Mutating a minibinder against a YdhG-like domain-containing protein

The target was a YdhG-like domain-containing protein, with this sequence: MSYPTDPRVDDYIDALPQWQREICRAVRDLVHEADPDVVETIKRTNRPYFVLDGNVCALLAAKTHVNVFLYDGAMVPDPEGIITAGHDNKTARTVAFRRDEPINAPALVAMFRQIIANNRAGGWRKLKRDAASG

The starting binder: SEEERDEKIYKIFKDFAEKKGLKEEFVEEFVMGAFLVLDEEYPDAEGENKPALAKEALEKGKISIKDIMKDYRKDQ

Computed backbone of the complex, before any changes:
């Protein structure tokens, strides 16, 4: 509650059904808990993004679930198995939450912290270093 | 700008999904998945060519509705 907010992210969340608002607010709190320097914004035409030296995660409320897209989630250990989708992706992973599904807050915060640590170290693109022509 | 580029890409993905008959509630999830695949396939293509690459990826099947939406179909 004591972190800087983007009113466009507020607008996105406030427009959702209550069960999705509760999930999005909880995840928002957790990504800011991971590091006080996290910044909120809107990218990709009306999607909440959370950023610190690169993308950390993004939210999308779908009909039956809320998606938390983890940037570079493939680089992050998942010992409790909270990732639900995206295993075929090269780098991105997804944690989806359905109505009444509890959030494993310690596990999710740990994943956000690792993504942020990776971003601060130069990110996955720096680790892939030879993709430089663009 | 980056925002203008992403708006072009968004429209390319959205138009493709609509032509394939996806309902609006599935379109937004597809578009997000498509952006993630595009970012992974072309990590250094942050410049002006990325909309053309998005079109090409759709045409060649590198980005497909079936692959992106398979997790959504499991929710039933």
């Amino acid at each position: 509650m004591s972190y800087p907010t983007d009113p466009r992210v507020d607008d996105y969340i406030d427009a959702l059904p209550q069960w999705q608002r509760e999930i999005c607010r909880a995840v928002r709190d957790l990504v800011h808990e991971a590091d006080p320097d996290v910044v909120e914004t809107i990218k990709r035409t009306n999607r909440p993004y959370f950023v610190l030296d690169g993308n950390v995660c993004a939210l999308l409320a779908a009909k039956t679930h809320v998606n938390v897209f983890l940037y570079d989630g493939a680089m992050v250990p998942d010992p409790e198995g909270i990732i639900t989708a995206g295993h075929d992706n090269k780098t991105a992973r997804t944690v989806a939450f359905r109505r009444d599904e509890p959030i494993n807050a310690p596990a999710l915060v740990a994943m956000f912290r690792q993504i942020i640590a990776n971003n601060r170290a130069g990110g996955w693109r720096k680790l892939k270093r030879d993709a430089a022509s663009g | 700008s980056e925002e203008e580029r992403d708006e072009k890409i968004y429209k390319i993905f959205k138009d493709f999904a609509e032509k394939k008959g996806l309902k609006e509630e599935f379109v937004e999830e597809f578009v997000m998945g498509a952006f993630l695949v595009l970012d992974e396939e072309y990590p250094d293509a942050e410049g002006e060519n990325k909309p053309a690459l998005a079109k090409e990826a759709l045409e060649k099947g590198k980005i497909s509705i079936k692959d992106i939406m398979k997790d959504y179909r499991k929710d039933q």

All structures and effects on binding were predicted by computer, not measured.

1. The first mutant changed binder glutamate 40 to aspartate and aspartate 75 to asparagine, and it ranked better, becoming the parent sequence. In helix 2, Glu40 had lain along target Asn89, Lys90 and Thr91. The shorter Asp40 kept hydrogen bonds to the target's Lys90 backbone and Thr91 side chain, but gave up those to the Thr91 and Ala92 backbone. Position 75, in helix 4, had no lasting contact either way, so the contacts did not explain the gain.

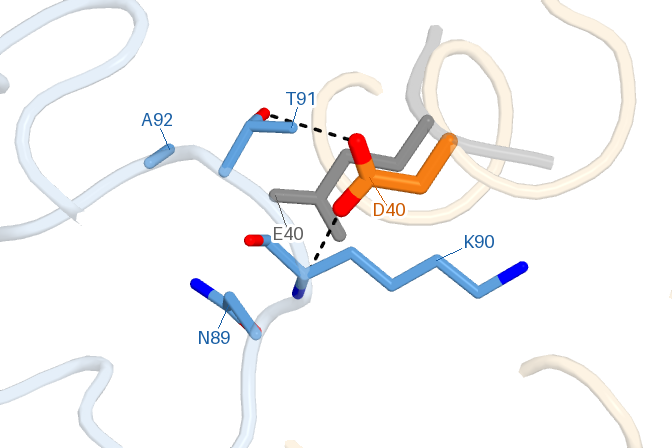
Binder glutamate 40 (gray, the old side chain) to aspartate (orange, the new), with target Asn89, Lys90, Thr91 and Ala92 in blue. The close-ups each come from a single predicted structure, whose polar contacts are dashed; the discussion ignores those that don't recur across predictions.

2. Next came aspartate 39 to glutamate and aspartate 71 to glutamate, and the modelled interface improved. Glu39, in helix 2, preserved the salt bridge with target Arg44 and added packing and a hydrogen bond with target Tyr71. In helix 4, binder Glu71 still bonded to the target's Gly86 backbone, while its packing moved from Ala85 to Gly86 and the like-charged Asp88. Longer reach may have helped at either site, and both mutations were carried forward.

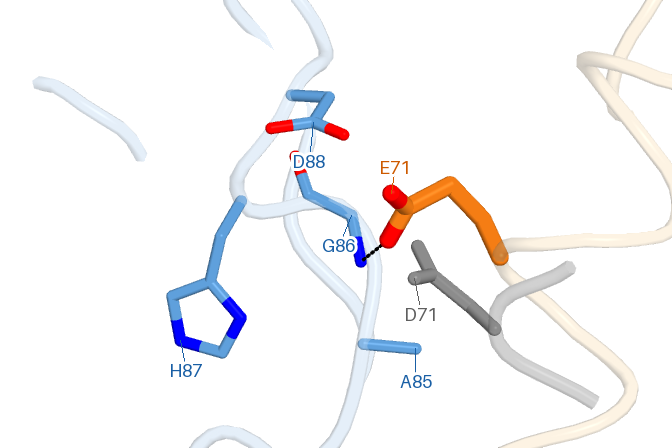
Binder aspartate 71 to glutamate, beside target Ala85, Gly86, His87 and Asp88.

3. With valine 31 to leucine and methionine 32 to tyrosine, the mutant ranked far worse than the parent sequence. In helix 2, Val31 had only grazed target Arg47, whereas Met32 had nestled against target Arg47, Tyr49 and Phe69. The mutant could not be placed reliably. A rigid ring may have fitted poorly where flexible methionine had sat, although Leu31 could have contributed.

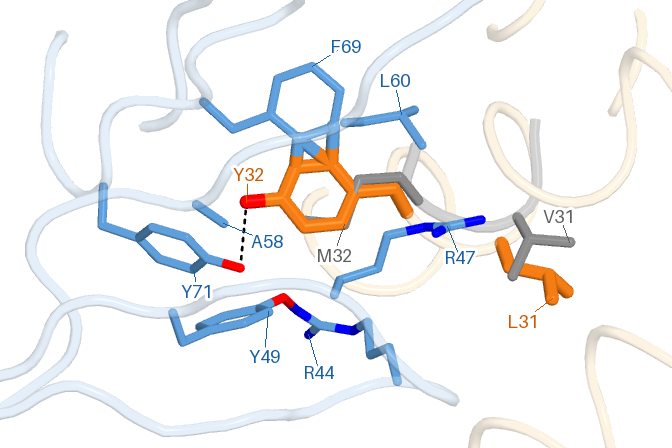
Binder methionine 32 to tyrosine and valine 31 to leucine, near target Arg47, Tyr49 and Phe69.

4. Changing glutamate 39 to leucine and glutamine 76 to phenylalanine made the modelled interface deteriorate sharply. Leu39 still touched target Tyr71, but a hydrocarbon side chain could neither hydrogen-bond to it nor pair with target Arg44. At the binder's tip, Phe76 rested on target His65, which glutamine had only brushed. The lost polar contacts at position 39 seemed the likelier cause.

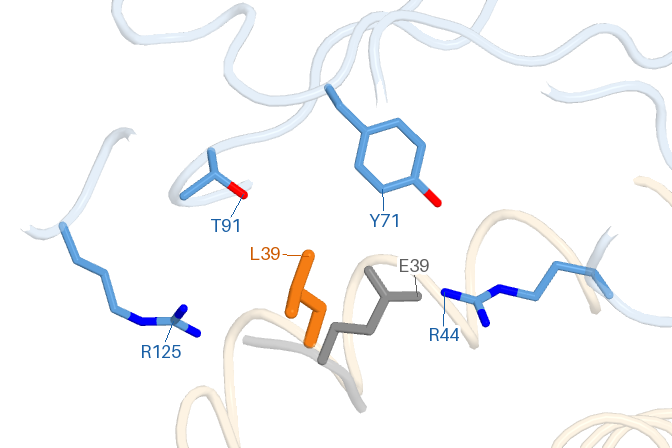
Binder glutamate 39 to leucine, with target Arg44, Tyr71, Thr91 and Arg125.

5. Aspartate 6 to asparagine, paired with leucine 36 to methionine, ranked far worse. From helix 1, Asp6 had made a salt bridge with target Arg44 and a hydrogen bond to its backbone. From helix 2, Leu36 had covered target Phe69, Tyr71 and Ala92. No dependable arrangement of the complex emerged, leaving it unclear whether the missing charge or the altered hydrophobic shape mattered more.

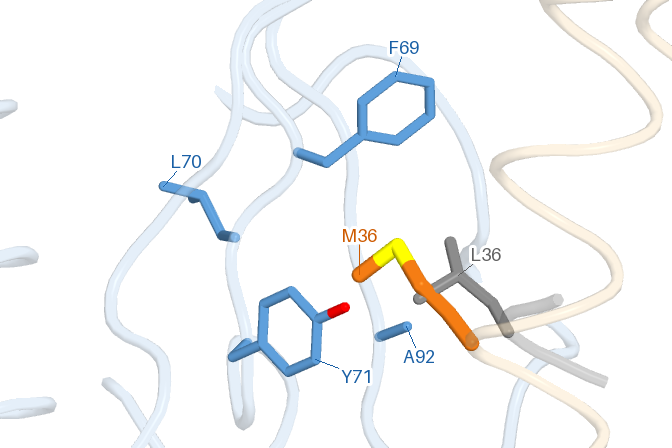
Binder leucine 36 to methionine, with target Phe69, Leu70, Tyr71 and Ala92.

6. The next mutant took glutamate 28 to leucine and glutamate 29 to arginine, and its modelled interface deteriorated severely. In helix 2, Glu28 had formed a salt bridge with target Arg47, Glu29 had hydrogen-bonded to target His65 and Asn67, and both had leaned on target Leu60. The mutant's position was uncertain, but removing two acids and adding a positive charge plausibly clashed with this basic surface.

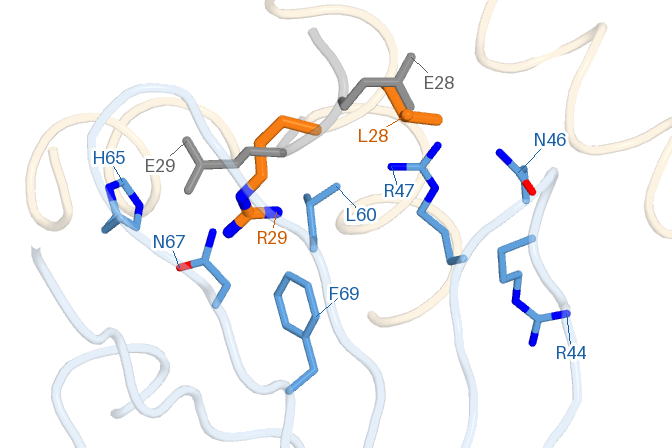
Binder glutamate 28 to leucine and glutamate 29 to arginine, near target Arg47, Leu60, His65 and Asn67.

7. Glutamate 29 to alanine and methionine 32 to tryptophan together ranked far worse. No convincing placement was found for this mutant. Alanine could not supply Glu29's hydrogen bonds to target His65 and Asn67, and tryptophan may have been too bulky for Met32's place among target Arg47, Tyr49 and Phe69. Either mutation might have been enough.

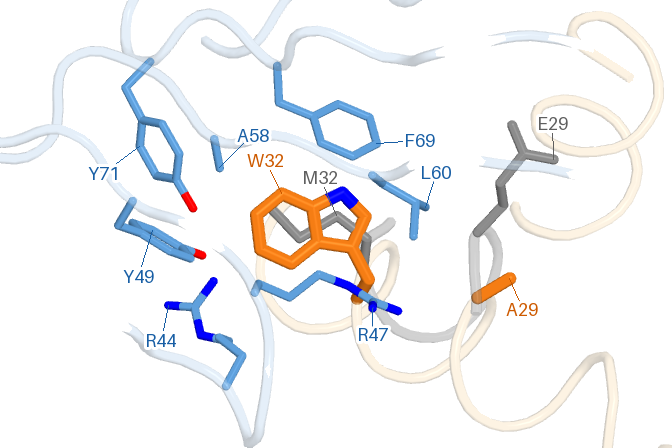
Binder methionine 32 to tryptophan and glutamate 29 to alanine, with target Arg47, Tyr49, Leu60 and Phe69.

8. After leucine 36 to phenylalanine and glutamate 71 to histidine, the modelled interface deteriorated. Phe36 met the same target residues as leucine, namely Phe69, Tyr71 and Ala92, but binder Glu39 lost its hydrogen bond to that tyrosine. Binder His71 traded the bond to the target's Gly86 backbone for one to Asn89. Removing an acid beside target Asp88 apparently did not make up for these losses.

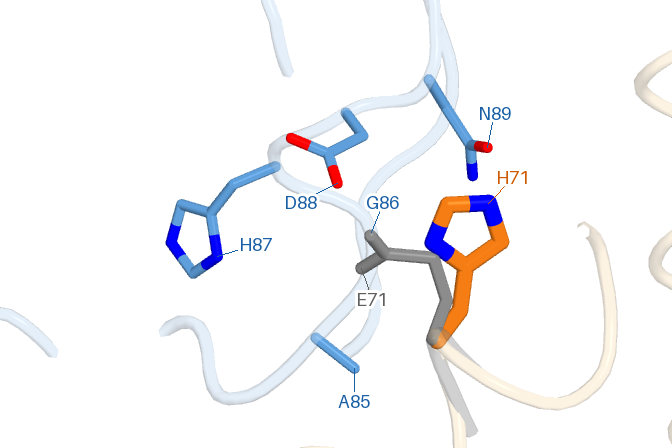
Binder glutamate 71 to histidine, along the target loop from Ala85 to Asn89.

9. The mutant carrying glutamate 3 to aspartate and glutamate 28 to alanine ranked worse. In helix 1, the shorter Asp3 no longer formed a salt bridge with target Arg8. Ala28 lost the salt bridge and backbone hydrogen bond with target Arg47, and binder Met32 slipped off that arginine too. Weaker charge pairing was a reasonable explanation, though the two sites were not separated.

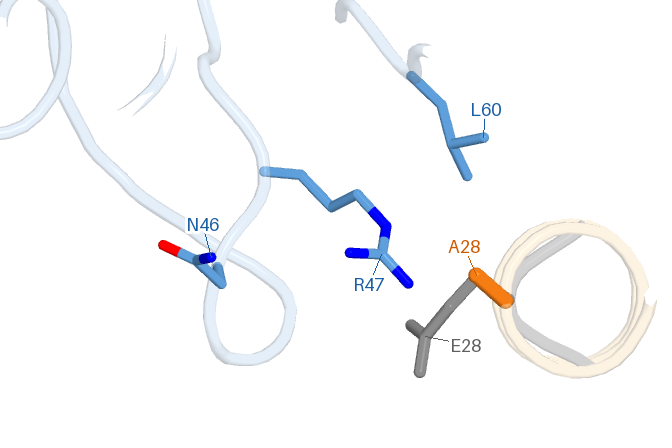
Binder glutamate 28 to alanine, beside target Asn46, Arg47 and Leu60.

10. Glutamate 39 to lysine came with glutamine 76 to glutamate, and the modelled interface deteriorated. Reversing the charge at position 39 removed its contacts with target Arg44 and Tyr71. Lys39 instead found a salt bridge with target Asp72 and a hydrogen bond to target Thr91, which may have partly compensated. Glu76 held no stable contact, where glutamine had made only faint ones.

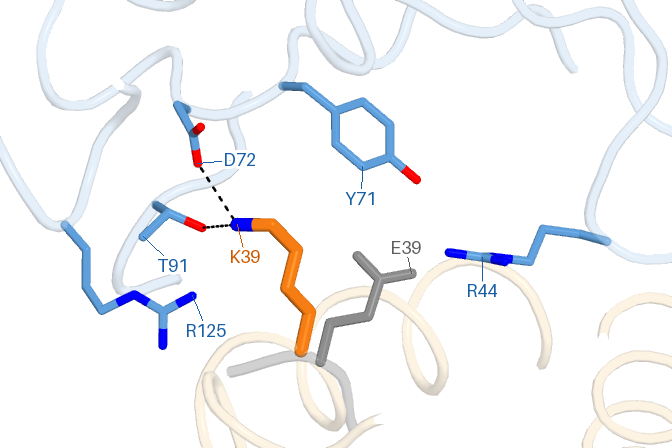
Binder glutamate 39 to lysine, with target Arg44, Tyr71, Asp72 and Thr91.

11. Mutating glutamate 39 to glutamine and glutamate 41 to asparagine gave a design that ranked far worse. Gln39 was nearly the same size as glutamate, yet it merely skimmed target Arg44 and Tyr71. Further along helix 2, Asn41 lost the salt bridge with target Lys90, and binder Asp6 also loosened its hold on target Arg44. This suggested that charge mattered at one or both mutated sites.

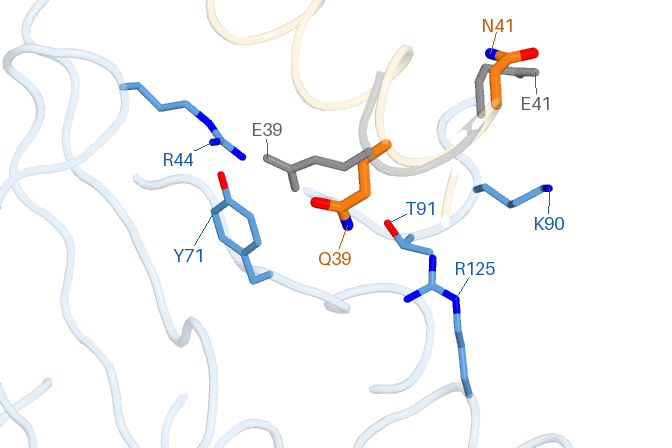
Binder glutamate 39 to glutamine and glutamate 41 to asparagine, near target Arg44, Tyr71 and Lys90.

12. With leucine 36 to threonine and tyrosine 72 to proline, the modelled interface deteriorated greatly. Both original side chains had rested on target Phe69. Small, polar Thr36 retained only target Ala92, Pro72 met target Thr84, and the binder shifted, losing hydrogen bonds from its Glu28, Glu39 and Glu71. Reduced hydrophobic packing may have combined with proline's tendency to disrupt a helix, here helix 4.

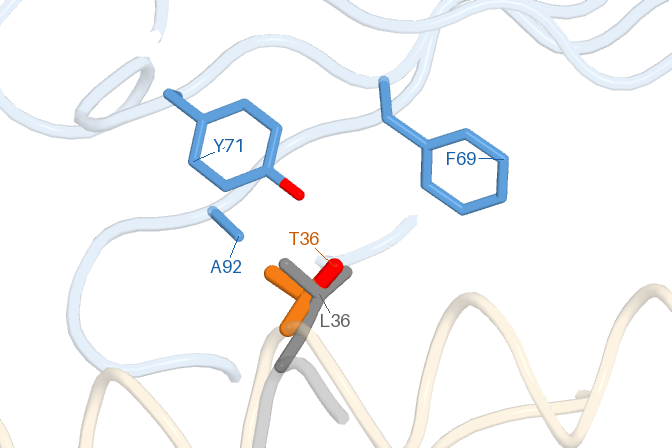
Binder leucine 36 to threonine, with target Phe69, Tyr71 and Ala92.

13. Valine 31 to isoleucine and glutamate 71 to aspartate left the ranking essentially unchanged. Ile31, like valine, scarcely reached target Arg47. Binder Asp71 kept the hydrogen bond to the target's Gly86 backbone, perhaps explaining why the shorter acid was tolerated, although binder Asn75 let go of target His65 and Asn67. The parent sequence was retained.

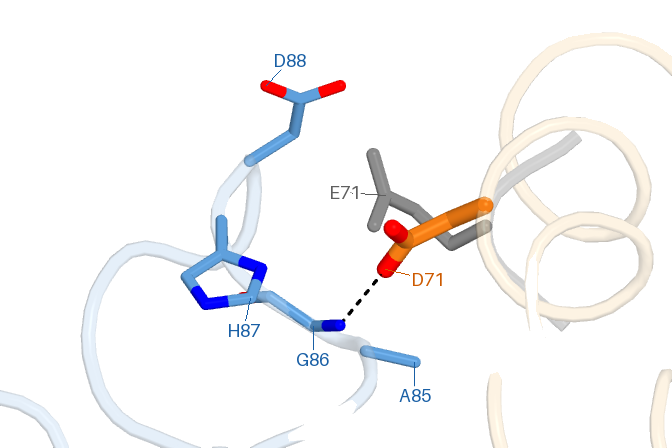
Binder glutamate 71 to aspartate, beside target Ala85, Gly86, His87 and Asp88.

14. Combining glutamate 39 to glutamine with glutamate 71 to aspartate made the modelled interface deteriorate steeply. Binder Asp71 again bonded to the target's Gly86 backbone, while Gln39 lost the salt bridge with target Arg44 and the hydrogen bond to target Tyr71. Since Asp71 had been tolerated in the previous mutant, the evidence pointed to the missing charge at position 39.

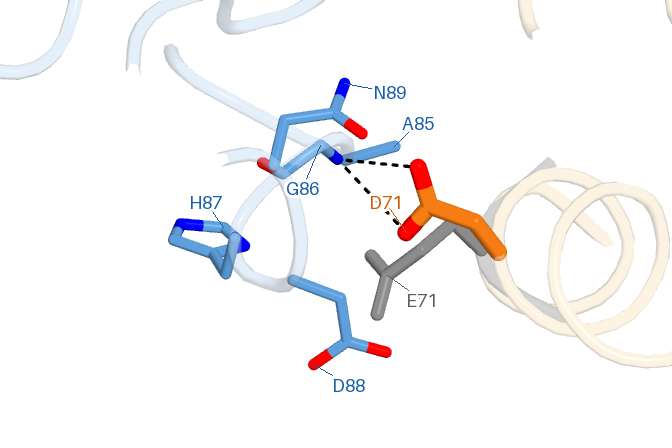
Binder glutamate 71 to aspartate, with the target loop from Ala85 to Asn89.

15. The mutant with glutamate 25 to lysine and aspartate 40 to asparagine ranked far worse. In helix 2, Glu25 had paired with target Lys63, while Asp40 had sat against target Lys90 and hydrogen-bonded to Thr91. The new complex was too uncertain for its contacts to be read. Both mutations made the binder more positive near a target lysine, so electrostatics was a plausible cause.

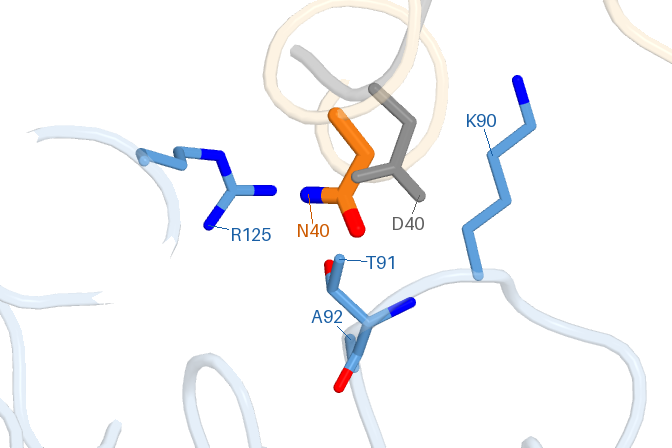
Binder aspartate 40 to asparagine, overlaid on the parent's pose, with target Lys90, Thr91, Ala92 and Arg125.

16. Under glutamate 3 to lysine and leucine 36 to phenylalanine, the modelled interface held about level, and neither mutation was kept. Lys3 lost the salt bridge with target Arg8, while Phe36 preserved leucine's packing partners. Binder Glu39 again lost its hydrogen bond to target Tyr71, but binder Tyr10 gained one to target Asn46. This tolerance hinted that His71 and Ala28 had been the costlier mutations in mutants 8 and 9.

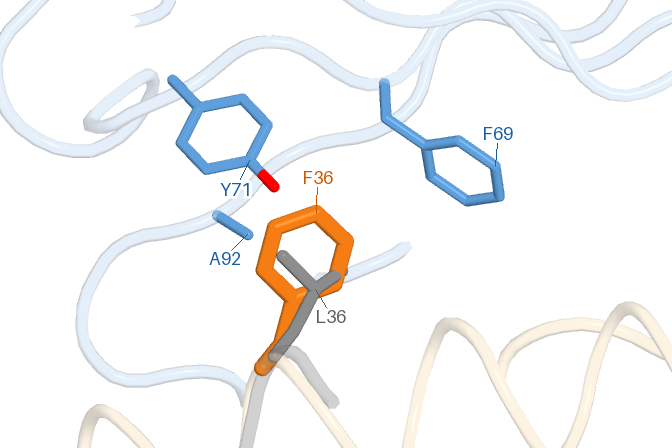
Binder leucine 36 to phenylalanine, with target Phe69, Tyr71 and Ala92.

17. Glutamate 7 to leucine, paired with lysine 70 to arginine, ranked better and gave the new parent sequence. In helix 1, Leu7 only brushed target Thr45, as glutamate had. In helix 4, neither lysine nor arginine at position 70 engaged the target consistently. Direct contacts therefore did not explain the improvement, and neither mutation could be credited alone.

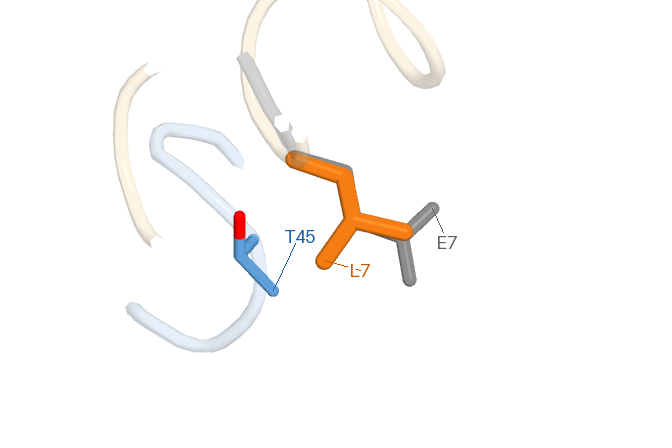
Binder glutamate 7 to leucine, near target Thr45.

18. Methionine 32 to valine and glutamate 71 to aspartate followed, and the modelled interface deteriorated sharply. Val32 touched target Arg47 and Phe69 but no longer Tyr49. Binder Asp71 kept the bond to the target's Gly86 backbone but lost one that this parent made to His87. Given the earlier tolerance of Asp71, suspicion fell on valine, which is shorter than methionine and less suited to a helix.

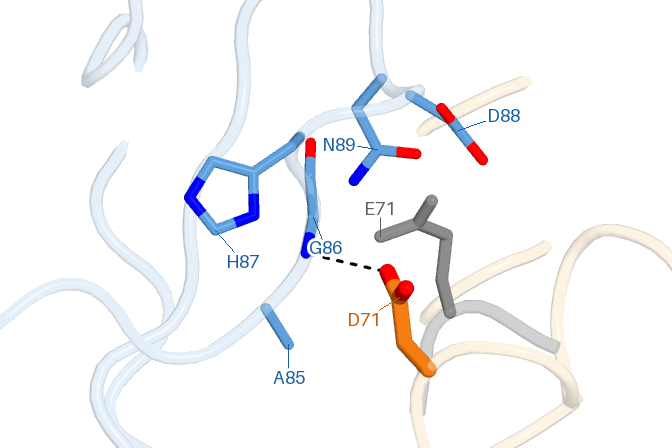
Binder glutamate 71 to aspartate, alongside target Ala85, Gly86, His87, Asp88 and Asn89.

19. With leucine 7 to glutamine and asparagine 75 to threonine, the mutant ranked worse. Position 7 remained at the fringe of target Thr45. Asn75 had lain against target His65 and Ala96 and hydrogen-bonded to Asn67 and Thr84. Thr75 touched target Thr84 and Ala96 and bonded through its backbone to Arg98, but lacked the amide's hydrogen bonds. That loss may have mattered, as may the removal of Leu7 or the broken salt bridge between binder Glu3 and target Arg8.

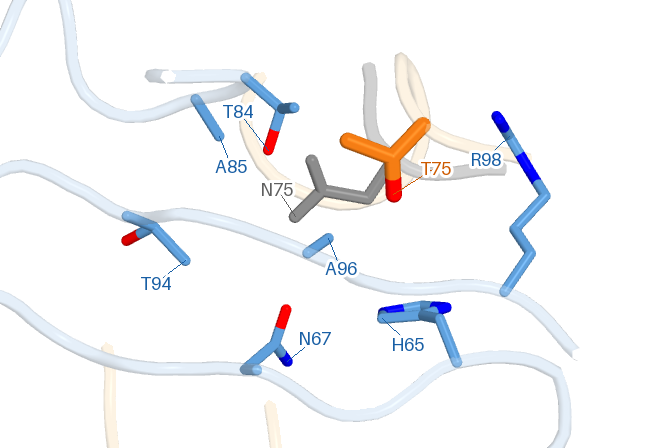
Binder asparagine 75 to threonine, with target His65, Asn67, Thr84, Ala96 and Arg98.

The best design overall was mutant 17, which ranked far better than the start and carried Leu7, Glu39, Asp40, Arg70, Glu71 and Asn75.

Its sequence: SEEERDLKIYKIFKDFAEKKGLKEEFVEEFVMGAFLVLEDEYPDAEGENKPALAKEALEKGKISIKDIMREYRKNQ

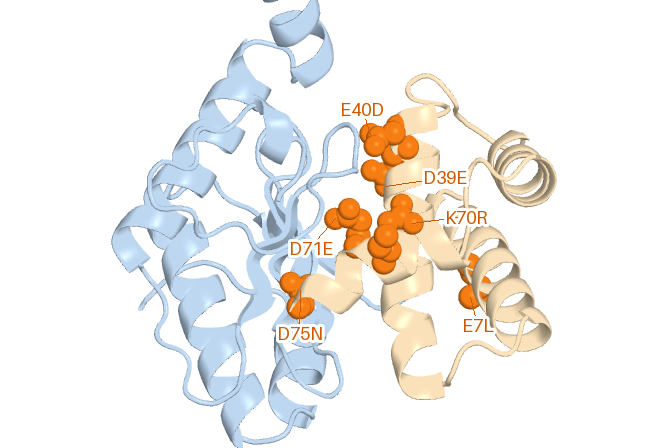
The whole final complex, with the target in pale blue, the binder in pale orange and the side chains that differ from the start as orange spheres.

For this target, the predictions favored a binder whose helix 2 offered a hydrophobic center flanked by acids. At the center, flexible Met32 and a large nonpolar residue at 36, leucine or possibly phenylalanine, covered target Tyr49, Phe69 and Tyr71. The best-supported acid was Glu39, which reached both target Arg44 and Tyr71. Binder Asp6, Glu25, Glu28 and Glu41 paired with target Arg44, Lys63, Arg47 and Lys90, respectively, while binder Glu29 and Asp40 supplied hydrogen bonds. On helix 4, the predictions favored an acid at 71 for the target's Gly86 backbone, along with Tyr72 for packing and Asn75 for hydrogen bonding.

Because mutations came in pairs, the warnings remained inferences. The predictions disfavored a neutral or positive residue at binder position 39, loss of the other acids facing the target apart from Glu3, an aromatic ring or valine at 32, and threonine at 36 together with proline in helix 4.